Interviewer: The target is a bacterial DUF1844 domain-containing protein: MSDKTDPAMLPEVTFSTFVLSLASSALVHLGEVPNPETGSVACNEVLARNAIDVLTMLDDKTRNGLTPEESKLIRDVLYELRMKFVARS

The starting design is a 93-residue minibinder: DEKKEIKKELKVLDKLEKTVDDYEENNKGSTTDKILVYAFIFIIIKILKKSDDDKDDKKIVFEMIVALLNSDDQIKDMKKIIKIVKKFLKKKQ

This is the structural model for those sequences.
Amino acid sequence: MSDKTDPAMLPEVTFSTFVLSLASSALVHLGEVPNPETGSVACNEVLARNAIDVLTMLDDKTRNGLTPEESKLIRDVLYELRMKFVARS
Amino acid sequence: DEKKEIKKELKVLDKLEKTVDDYEENNKGSTTDKILVYAFIFIIIKILKKSDDDKDDKKIVFEMIVALLNSDDQIKDMKKIIKIVKKFLKKKQ
Repeated sequence: MSDKTDPAMLPEVTFSTFVLSLASSALVHLGEVPNPETGSVACNEVLARNAIDVLTMLDDKTRNGLTPEESKLIRDVLYELRMKFVARS
Repeated sequence: DEKKEIKKELKVLDKLEKTVDDYEENNKGSTTDKILVYAFIFIIIKILKKSDDDKDDKKIVFEMIVALLNSDDQIKDMKKIIKIVKKFLKKKQ
């Protein structure tokens, strides 16, 4: 067990957790998980595209500045989200 | 009011449970699992913050969420958390 025992804490803020946070928002807008604000499962193509575009911009701006793990994560995240986006059509 | 809000929260948990089941069947052990875990945590925390209930119950769930981040079987642990949160909500009906 690590030193992450703070009972009220959200995940530690790192590049990787920020990427996963944005990807989680994309899942909501892709209709993959319930929206915690509305309680409904609904696809919003515009907002899903926006979340993917934010991640795309982040990947582009951080090229060559990431650890191998960070680079793999954002690239794998983008692949999965783009596949889910295309599949909903 | 409070009774209606609990019903809505139970429906969200039912939908979330279905999502976790679908991921177990279709999207094993990948980056998709990591994304789901973060979405799951956010949804559970949102439900617990709306709930005006026993802080011992909330503490149990928060501790399970912390353990989830380092779990060897995150899918199984997500299902356990859903069952526990449902139990706490049903206790208030």

Where do they meet?

Designer: The binder's second helix lies against a helical target surface that includes Leu20, Ser24, Leu27, Val77 and Glu80. Its first and second helices also contact the target loop from Glu32 to Val41. Every structure and binding outcome here is predicted, not measured.

Interviewer: Each binder mutant is built on the incumbent, the best design so far, and compared with it. Is Tyr38Arg predicted to be a gain-of-affinity substitution?

Designer: No, predicted affinity falls. Binder Tyr38 rests against target Pro11, Thr17 and Leu20, whereas the mutant has no reliable bound arrangement. This largely nonpolar patch probably accommodates a charge poorly. The starting design stays.

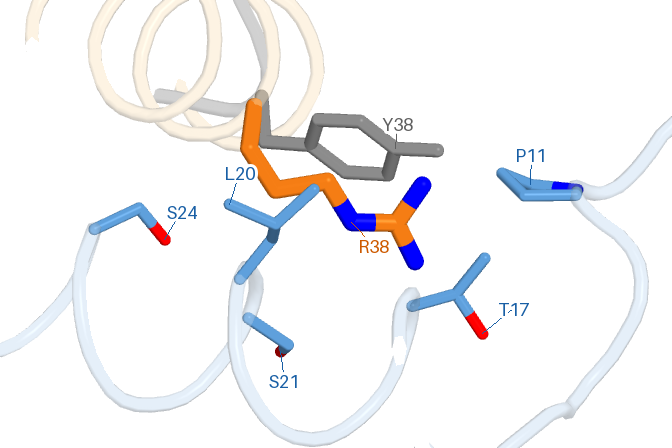
Tyr38Arg beside target Pro11, Thr17, Leu20, Ser21 and Ser24, with the old side chain gray, the new one orange and target residues blue. Each close-up shows one of several predicted models, with close polar atoms joined by dashes; the text goes by what most predictions agree on, which may be fewer bonds.

Interviewer: Does Val12Ile with Ile35Val enhance modelled binding?

Designer: No, it reduces modelled binding, and the mutant cannot be placed with confidence. Binder Val12 contacts target Pro34 and Gly39, while binder Ile35 meets target Ala23, Leu27 and Val77. Adding a carbon could crowd the first site, or removing one could loosen the second.

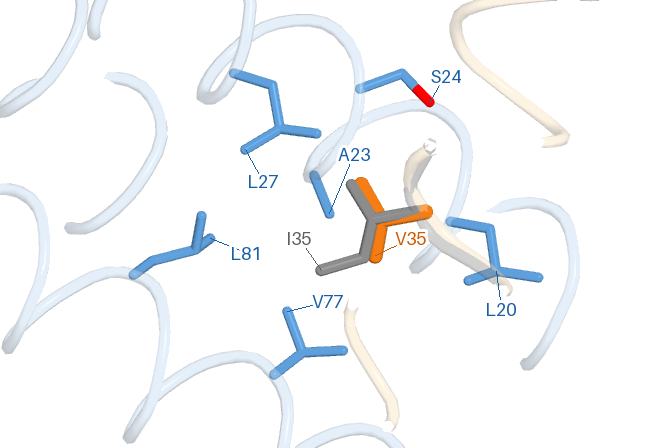
Ile35Val among target Leu20, Ala23, Ser24, Leu27, Val77 and Leu81.

Interviewer: Does Ala39Val help or hurt in the prediction?

Designer: It hurts badly. Binder Ala39 sits against target Ser24 and Val33, and its backbone hydrogen-bonds to that serine. With valine, no convincing complex emerges, which suggests there is too little room for a branched side chain.

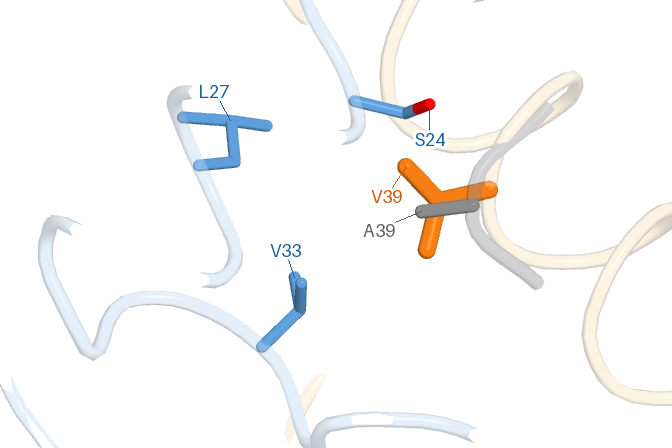
Ala39Val beside target Ser24, Leu27 and Val33.

Interviewer: Would the Tyr38Met mutant be expected to bind less well than the incumbent?

Designer: No, much better binding is expected, and it becomes the incumbent. Methionine keeps tyrosine's contacts with target Pro11, Thr17 and Leu20 and adds Ser21 and Ser24. Its flexible, nonpolar chain may follow this surface more closely than a rigid ring, without the cost of burying arginine's charge.

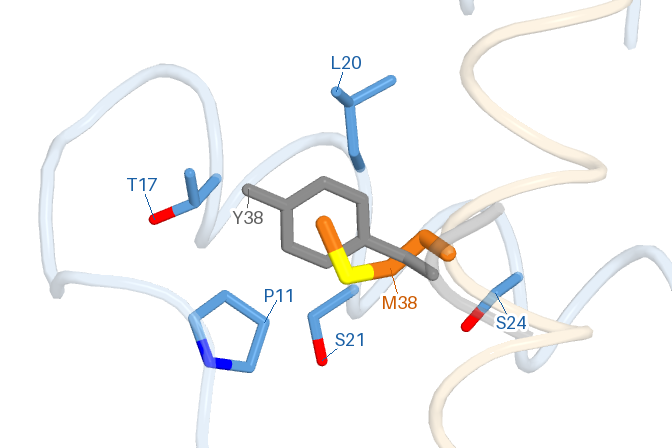
Tyr38Met with target Pro11, Thr17, Leu20, Ser21 and Ser24.

Interviewer: What is the expected affinity change for Gly29Ser with Lys92Leu?

Designer: An increase, so both carry forward. In a binder loop, Gly29 has no stable partner, but serine hydrogen-bonds to target Glu80. Binder Ile45 also picks up target Leu10. Position 92, in the binder's fourth helix, makes no lasting target contact either way. The new hydrogen bond is a plausible cause, though neither substitution appears alone.

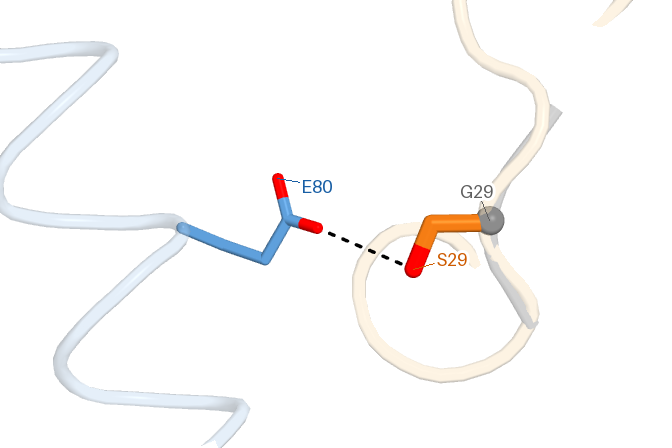
Gly29Ser beside target Glu80.

Interviewer: Is Phe88Glu predicted to raise affinity?

Designer: No, predicted affinity is essentially unchanged, and the incumbent stays. At this position in the binder's fourth helix, neither residue consistently touches the target, which may be why such a large chemical change matters so little.

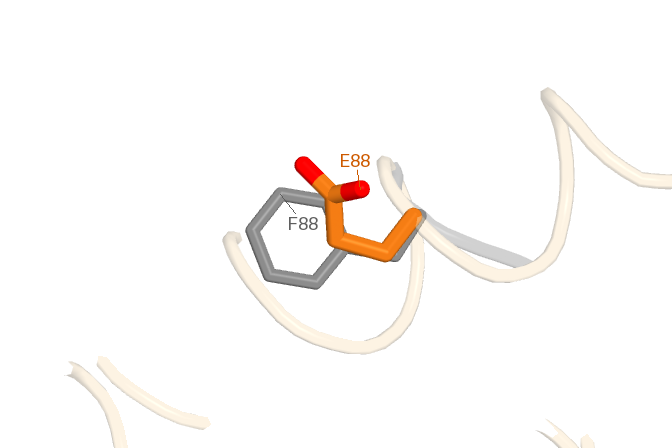
Phe88Glu, with no target residue near enough to draw.

Interviewer: Does Val12Thr with Phe62Gln enhance computed binding?

Designer: Yes, it enhances computed binding, and both join the incumbent. Binder Thr12 keeps valine's contact with target Pro34 but drops Gly39. In the binder's third helix, Gln62 meets target Met9, as phenylalanine does. Binder Leu16 recovers a contact with target Pro34 that has lapsed since the starting design. Both substitutions add polarity, but the contacts do not clearly explain the gain.

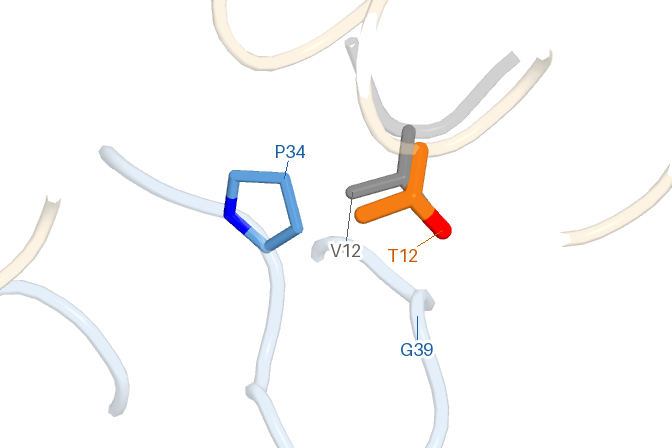
Val12Thr beside target Pro34 and Gly39.

Interviewer: Is Lys46Ile expected to help or hurt?

Designer: To hurt. Lys46, in the binder's second helix, leans on target Pro36 and forms a salt bridge with Glu37. Isoleucine retains only the proline contact. Binder Lys8 gains contacts with target Thr38 and the Glu37 backbone, and binder Thr19 with target Val33, but these apparently cannot offset losing both the charge pair and binder Ile35's contact with target Leu81.

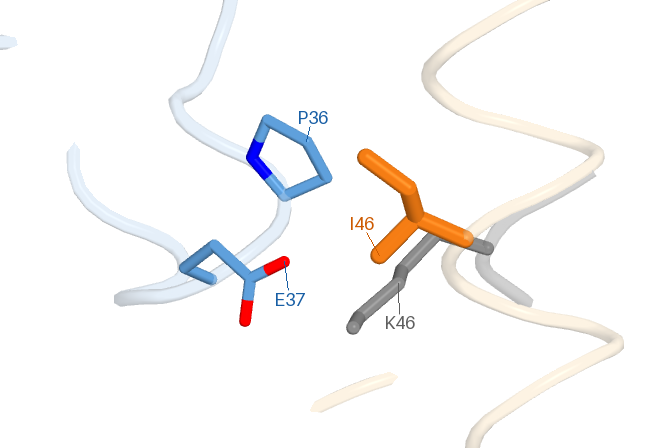
Lys46Ile beside target Pro36 and Glu37.

Interviewer: Would weaker binding be expected from Lys34Gly with Phe42Met?

Designer: Yes, far weaker binding is predicted. Binder Lys34 lies against target Leu20, which glycine only grazes. Binder Phe42 rests on target Ser21, whereas methionine just brushes Pro36. Binder Lys15 and Ile35 also lose target Pro34 and Leu81, respectively. Thinner packing is a likely cause, and glycine may also destabilize the second helix.

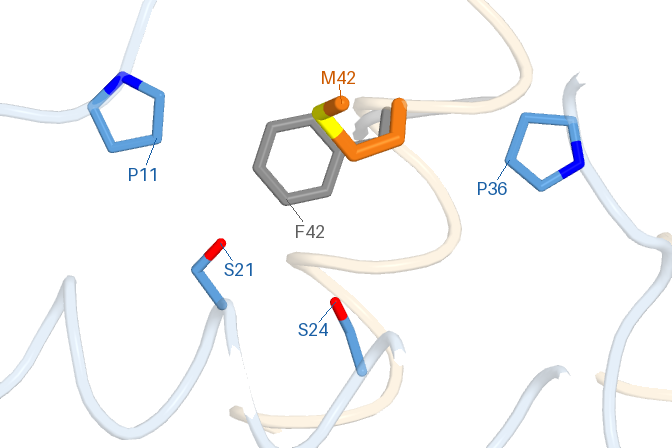
Phe42Met with target Pro11, Ser21, Ser24 and Pro36.

Interviewer: What affinity change is expected for Ala39Gln with Gln62Val?

Designer: A large decrease. In the incumbent, binder Ala39 fits against target Ser24 and Val33, and binder Gln62 against target Met9. The mutant has no dependable placement. Crowding at 39 would agree with Ala39Val, although the substitution at 62 may contribute.

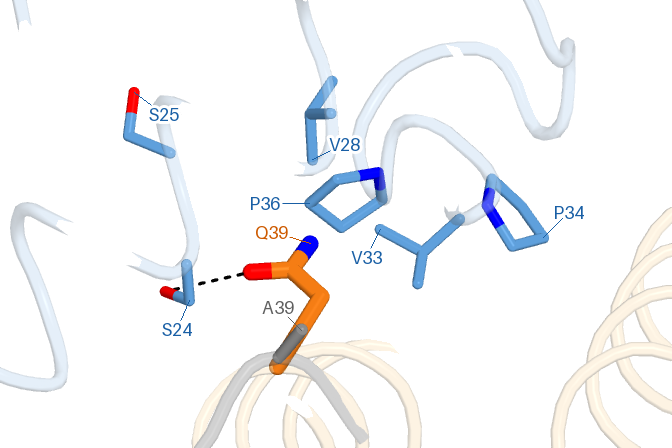
Ala39Gln among target Ser24, Ser25, Val28, Val33, Pro34 and Pro36.

Interviewer: Is Ala39Arg with Ile65Asp a predicted gain in affinity?

Designer: No, predicted affinity drops sharply, and the bound geometry becomes uncertain. Arginine puts bulk and charge where alanine meets target Ser24 and Val33. Binder Ile65 hardly reaches target Met9, so any harm from aspartate might come through disturbing the binder's own third helix.

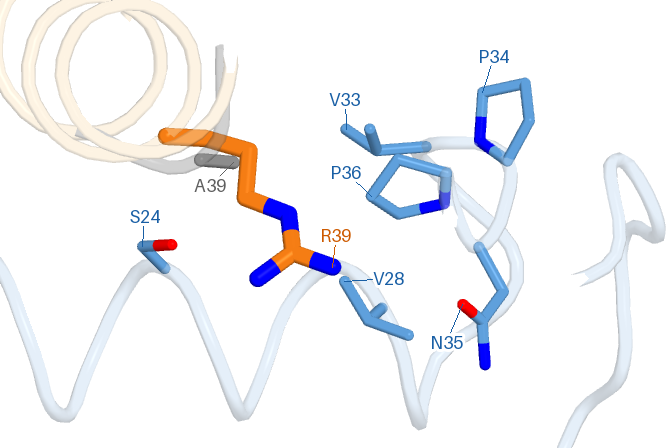
Ala39Arg among target Ser24, Val28, Val33, Pro34, Asn35 and Pro36.

Interviewer: Does Ala39Asp with Ile43Leu enhance modelled binding?

Designer: No, it greatly reduces modelled binding, leaving no trustworthy complex. Aspartate would bring a charge into alanine's close fit with target Ser24 and Val33. Leucine could alter how binder position 43 meets target Pro34 and Pro36. The effects cannot be separated, but enlarging residue 39 is again suspect.

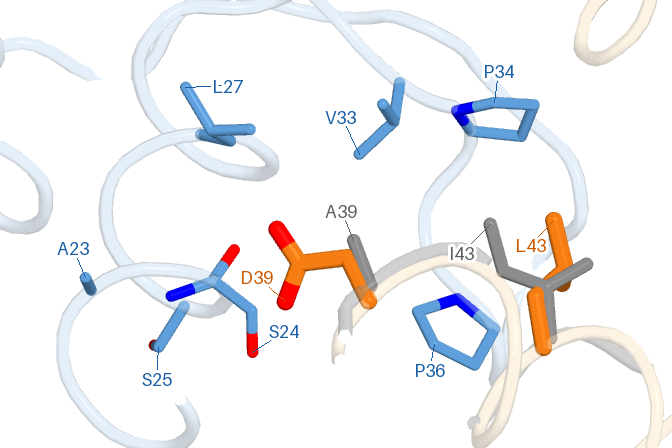
Ala39Asp and Ile43Leu overlaid on the incumbent's pose, with target Ala23, Ser24, Ser25, Leu27, Val33, Pro34 and Pro36.

Interviewer: Does Leu16Asp with Met38Leu help or hurt predicted binding?

Designer: It hurts severely, and the prediction settles on no clear binding mode. Binder Leu16 covers target Pro34, a nonpolar ring that aspartate would probably suit poorly. Branched leucine may also fail to match binder Met38's reach from target Pro11 to Ser24. Either could be responsible.

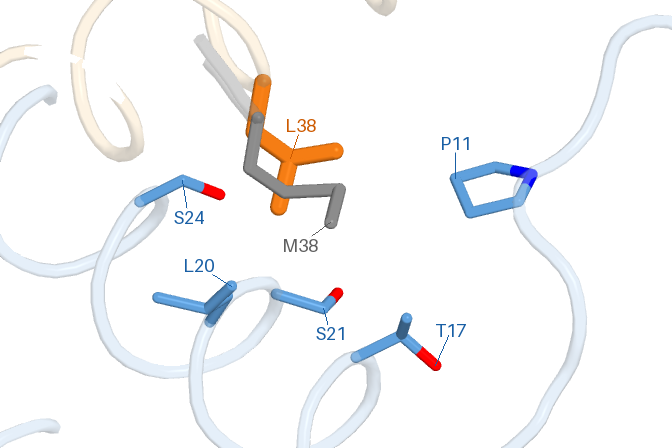
Met38Leu overlaid on the incumbent's pose, with target Pro11, Thr17, Leu20, Ser21 and Ser24.

Interviewer: Would Met38Ile with Ile43Gln be expected to bind less well than the incumbent?

Designer: Yes, much weaker binding is expected. Binder Ile38 loses target Thr17 while keeping methionine's other partners. Binder Gln43 still contacts target Pro34 and Pro36 and adds a hydrogen bond to the Pro34 backbone. Elsewhere, binder Ile35 gains target Ser24, while binder Leu16 loses target Pro34. These modest shifts do not fully explain the drop, though partly burying a polar amide could cost more than its hydrogen bond returns.

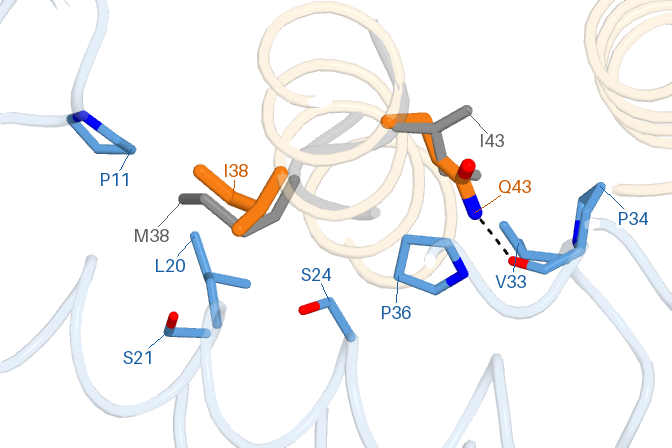
Met38Ile and Ile43Gln with target Pro11, Leu20, Ser21, Ser24, Val33, Pro34 and Pro36.

Interviewer: What is the expected affinity change for Thr32Lys with Ile45Met?

Designer: A decrease. Binder Thr32 hydrogen-bonds to target Glu80. Lysine makes a salt bridge there instead, but also approaches target Lys84, whose like charge may cancel the benefit. Binder Met45 keeps isoleucine's contacts with target Met9 and Leu10, while binder Ile35 loses target Leu81. Neither substitution can be blamed alone.

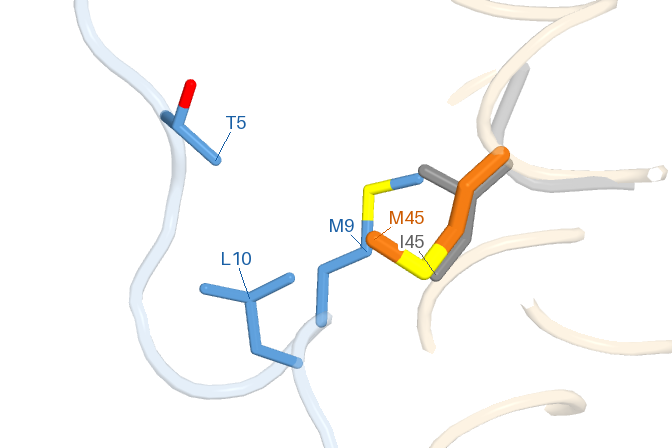
Ile45Met beside target Thr5, Met9 and Leu10.

Interviewer: Is Phe42Tyr with Gln62Tyr predicted to improve affinity?

Designer: No, predicted affinity declines. Binder Tyr42 keeps phenylalanine's contact with target Ser21 and adds a hydrogen bond to it, while binder position 62 still meets target Met9. Binder Lys46 gains packing against target Glu37, but binder Ile35 loses target Leu81. The larger side chains may shift the overall fit unfavorably.

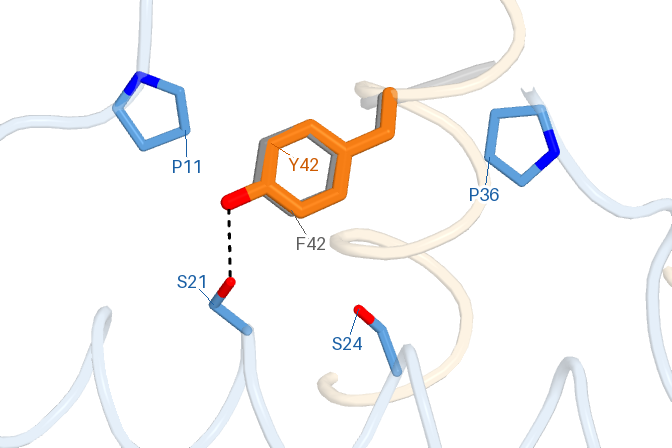
Phe42Tyr with target Pro11, Ser21, Ser24 and Pro36.

Interviewer: Does the Ile45Gln mutant enhance computed binding?

Designer: No, computed binding is about the same, so isoleucine stays. Glutamine exchanges packing against target Met9 and Leu10 for a hydrogen bond to the Met9 backbone, and binder Thr31 loses contact with target Glu80. The gain and losses seem to balance.

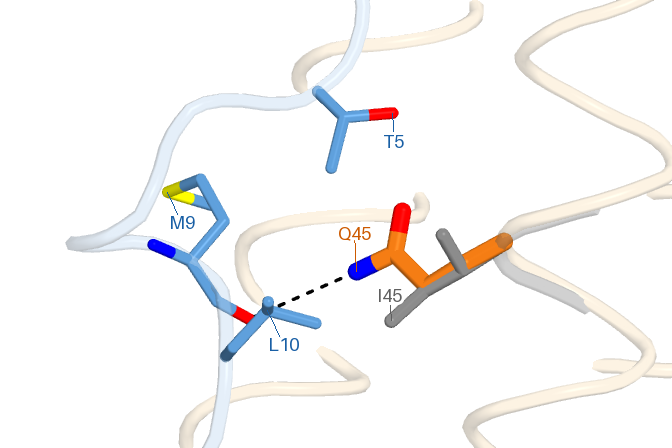
Ile45Gln beside target Thr5, Met9 and Leu10.

Interviewer: Which design comes out best overall?

Designer: The one carrying Val12Thr, Gly29Ser, Tyr38Met, Phe62Gln and Lys92Leu. It has a confidently modelled interface and is predicted to bind far better than the starting design.

Its sequence is: DEKKEIKKELKTLDKLEKTVDDYEENNKSSTTDKILVMAFIFIIIKILKKSDDDKDDKKIVQEMIVALLNSDDQIKDMKKIIKIVKKFLKKLQ

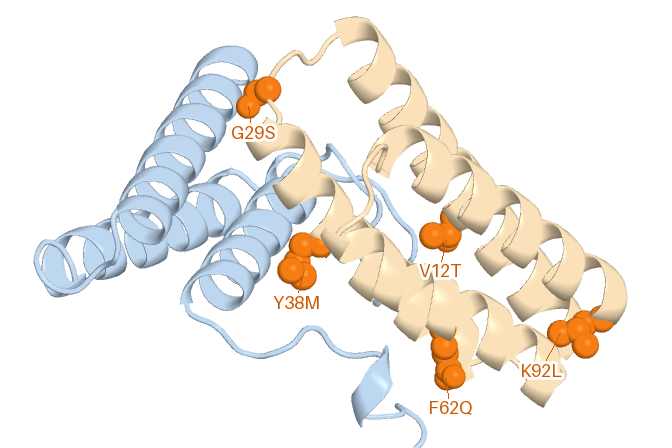
The final complex, with the target pale blue, the binder pale orange and side chains that differ from the start as orange spheres.

Interviewer: What does this target want from a binder?

Designer: The predictions favor a largely nonpolar face on the binder's second helix. The clearest preferences are flexible methionine at 38, spanning target Pro11, Thr17, Leu20, Ser21 and Ser24, and small alanine at 39, against target Ser24 and Val33. Around them, binder Ile35 meets target Ala23, Leu27, Val77 and Leu81, binder Phe42 covers target Ser21, and binder Leu16 and Ile43 contact target Pro34. Support for those four side chains comes only from paired substitutions.

At the edges, the predictions favor lysine at 46 for target Glu37 and, more tentatively, small hydroxyl residues at 29 and 32 for target Glu80. Binder positions 12, 45 and 62 accept uncharged polar side chains.

They argue against enlarging binder residue 39, placing arginine at 38 or removing the charge at 46, and less directly against thinning the packing at 34 and 42 or bringing a positive charge near target Lys84. An extra hydrogen bond or salt bridge does not guarantee better predicted binding, so it should be judged together with the packing and charges around it.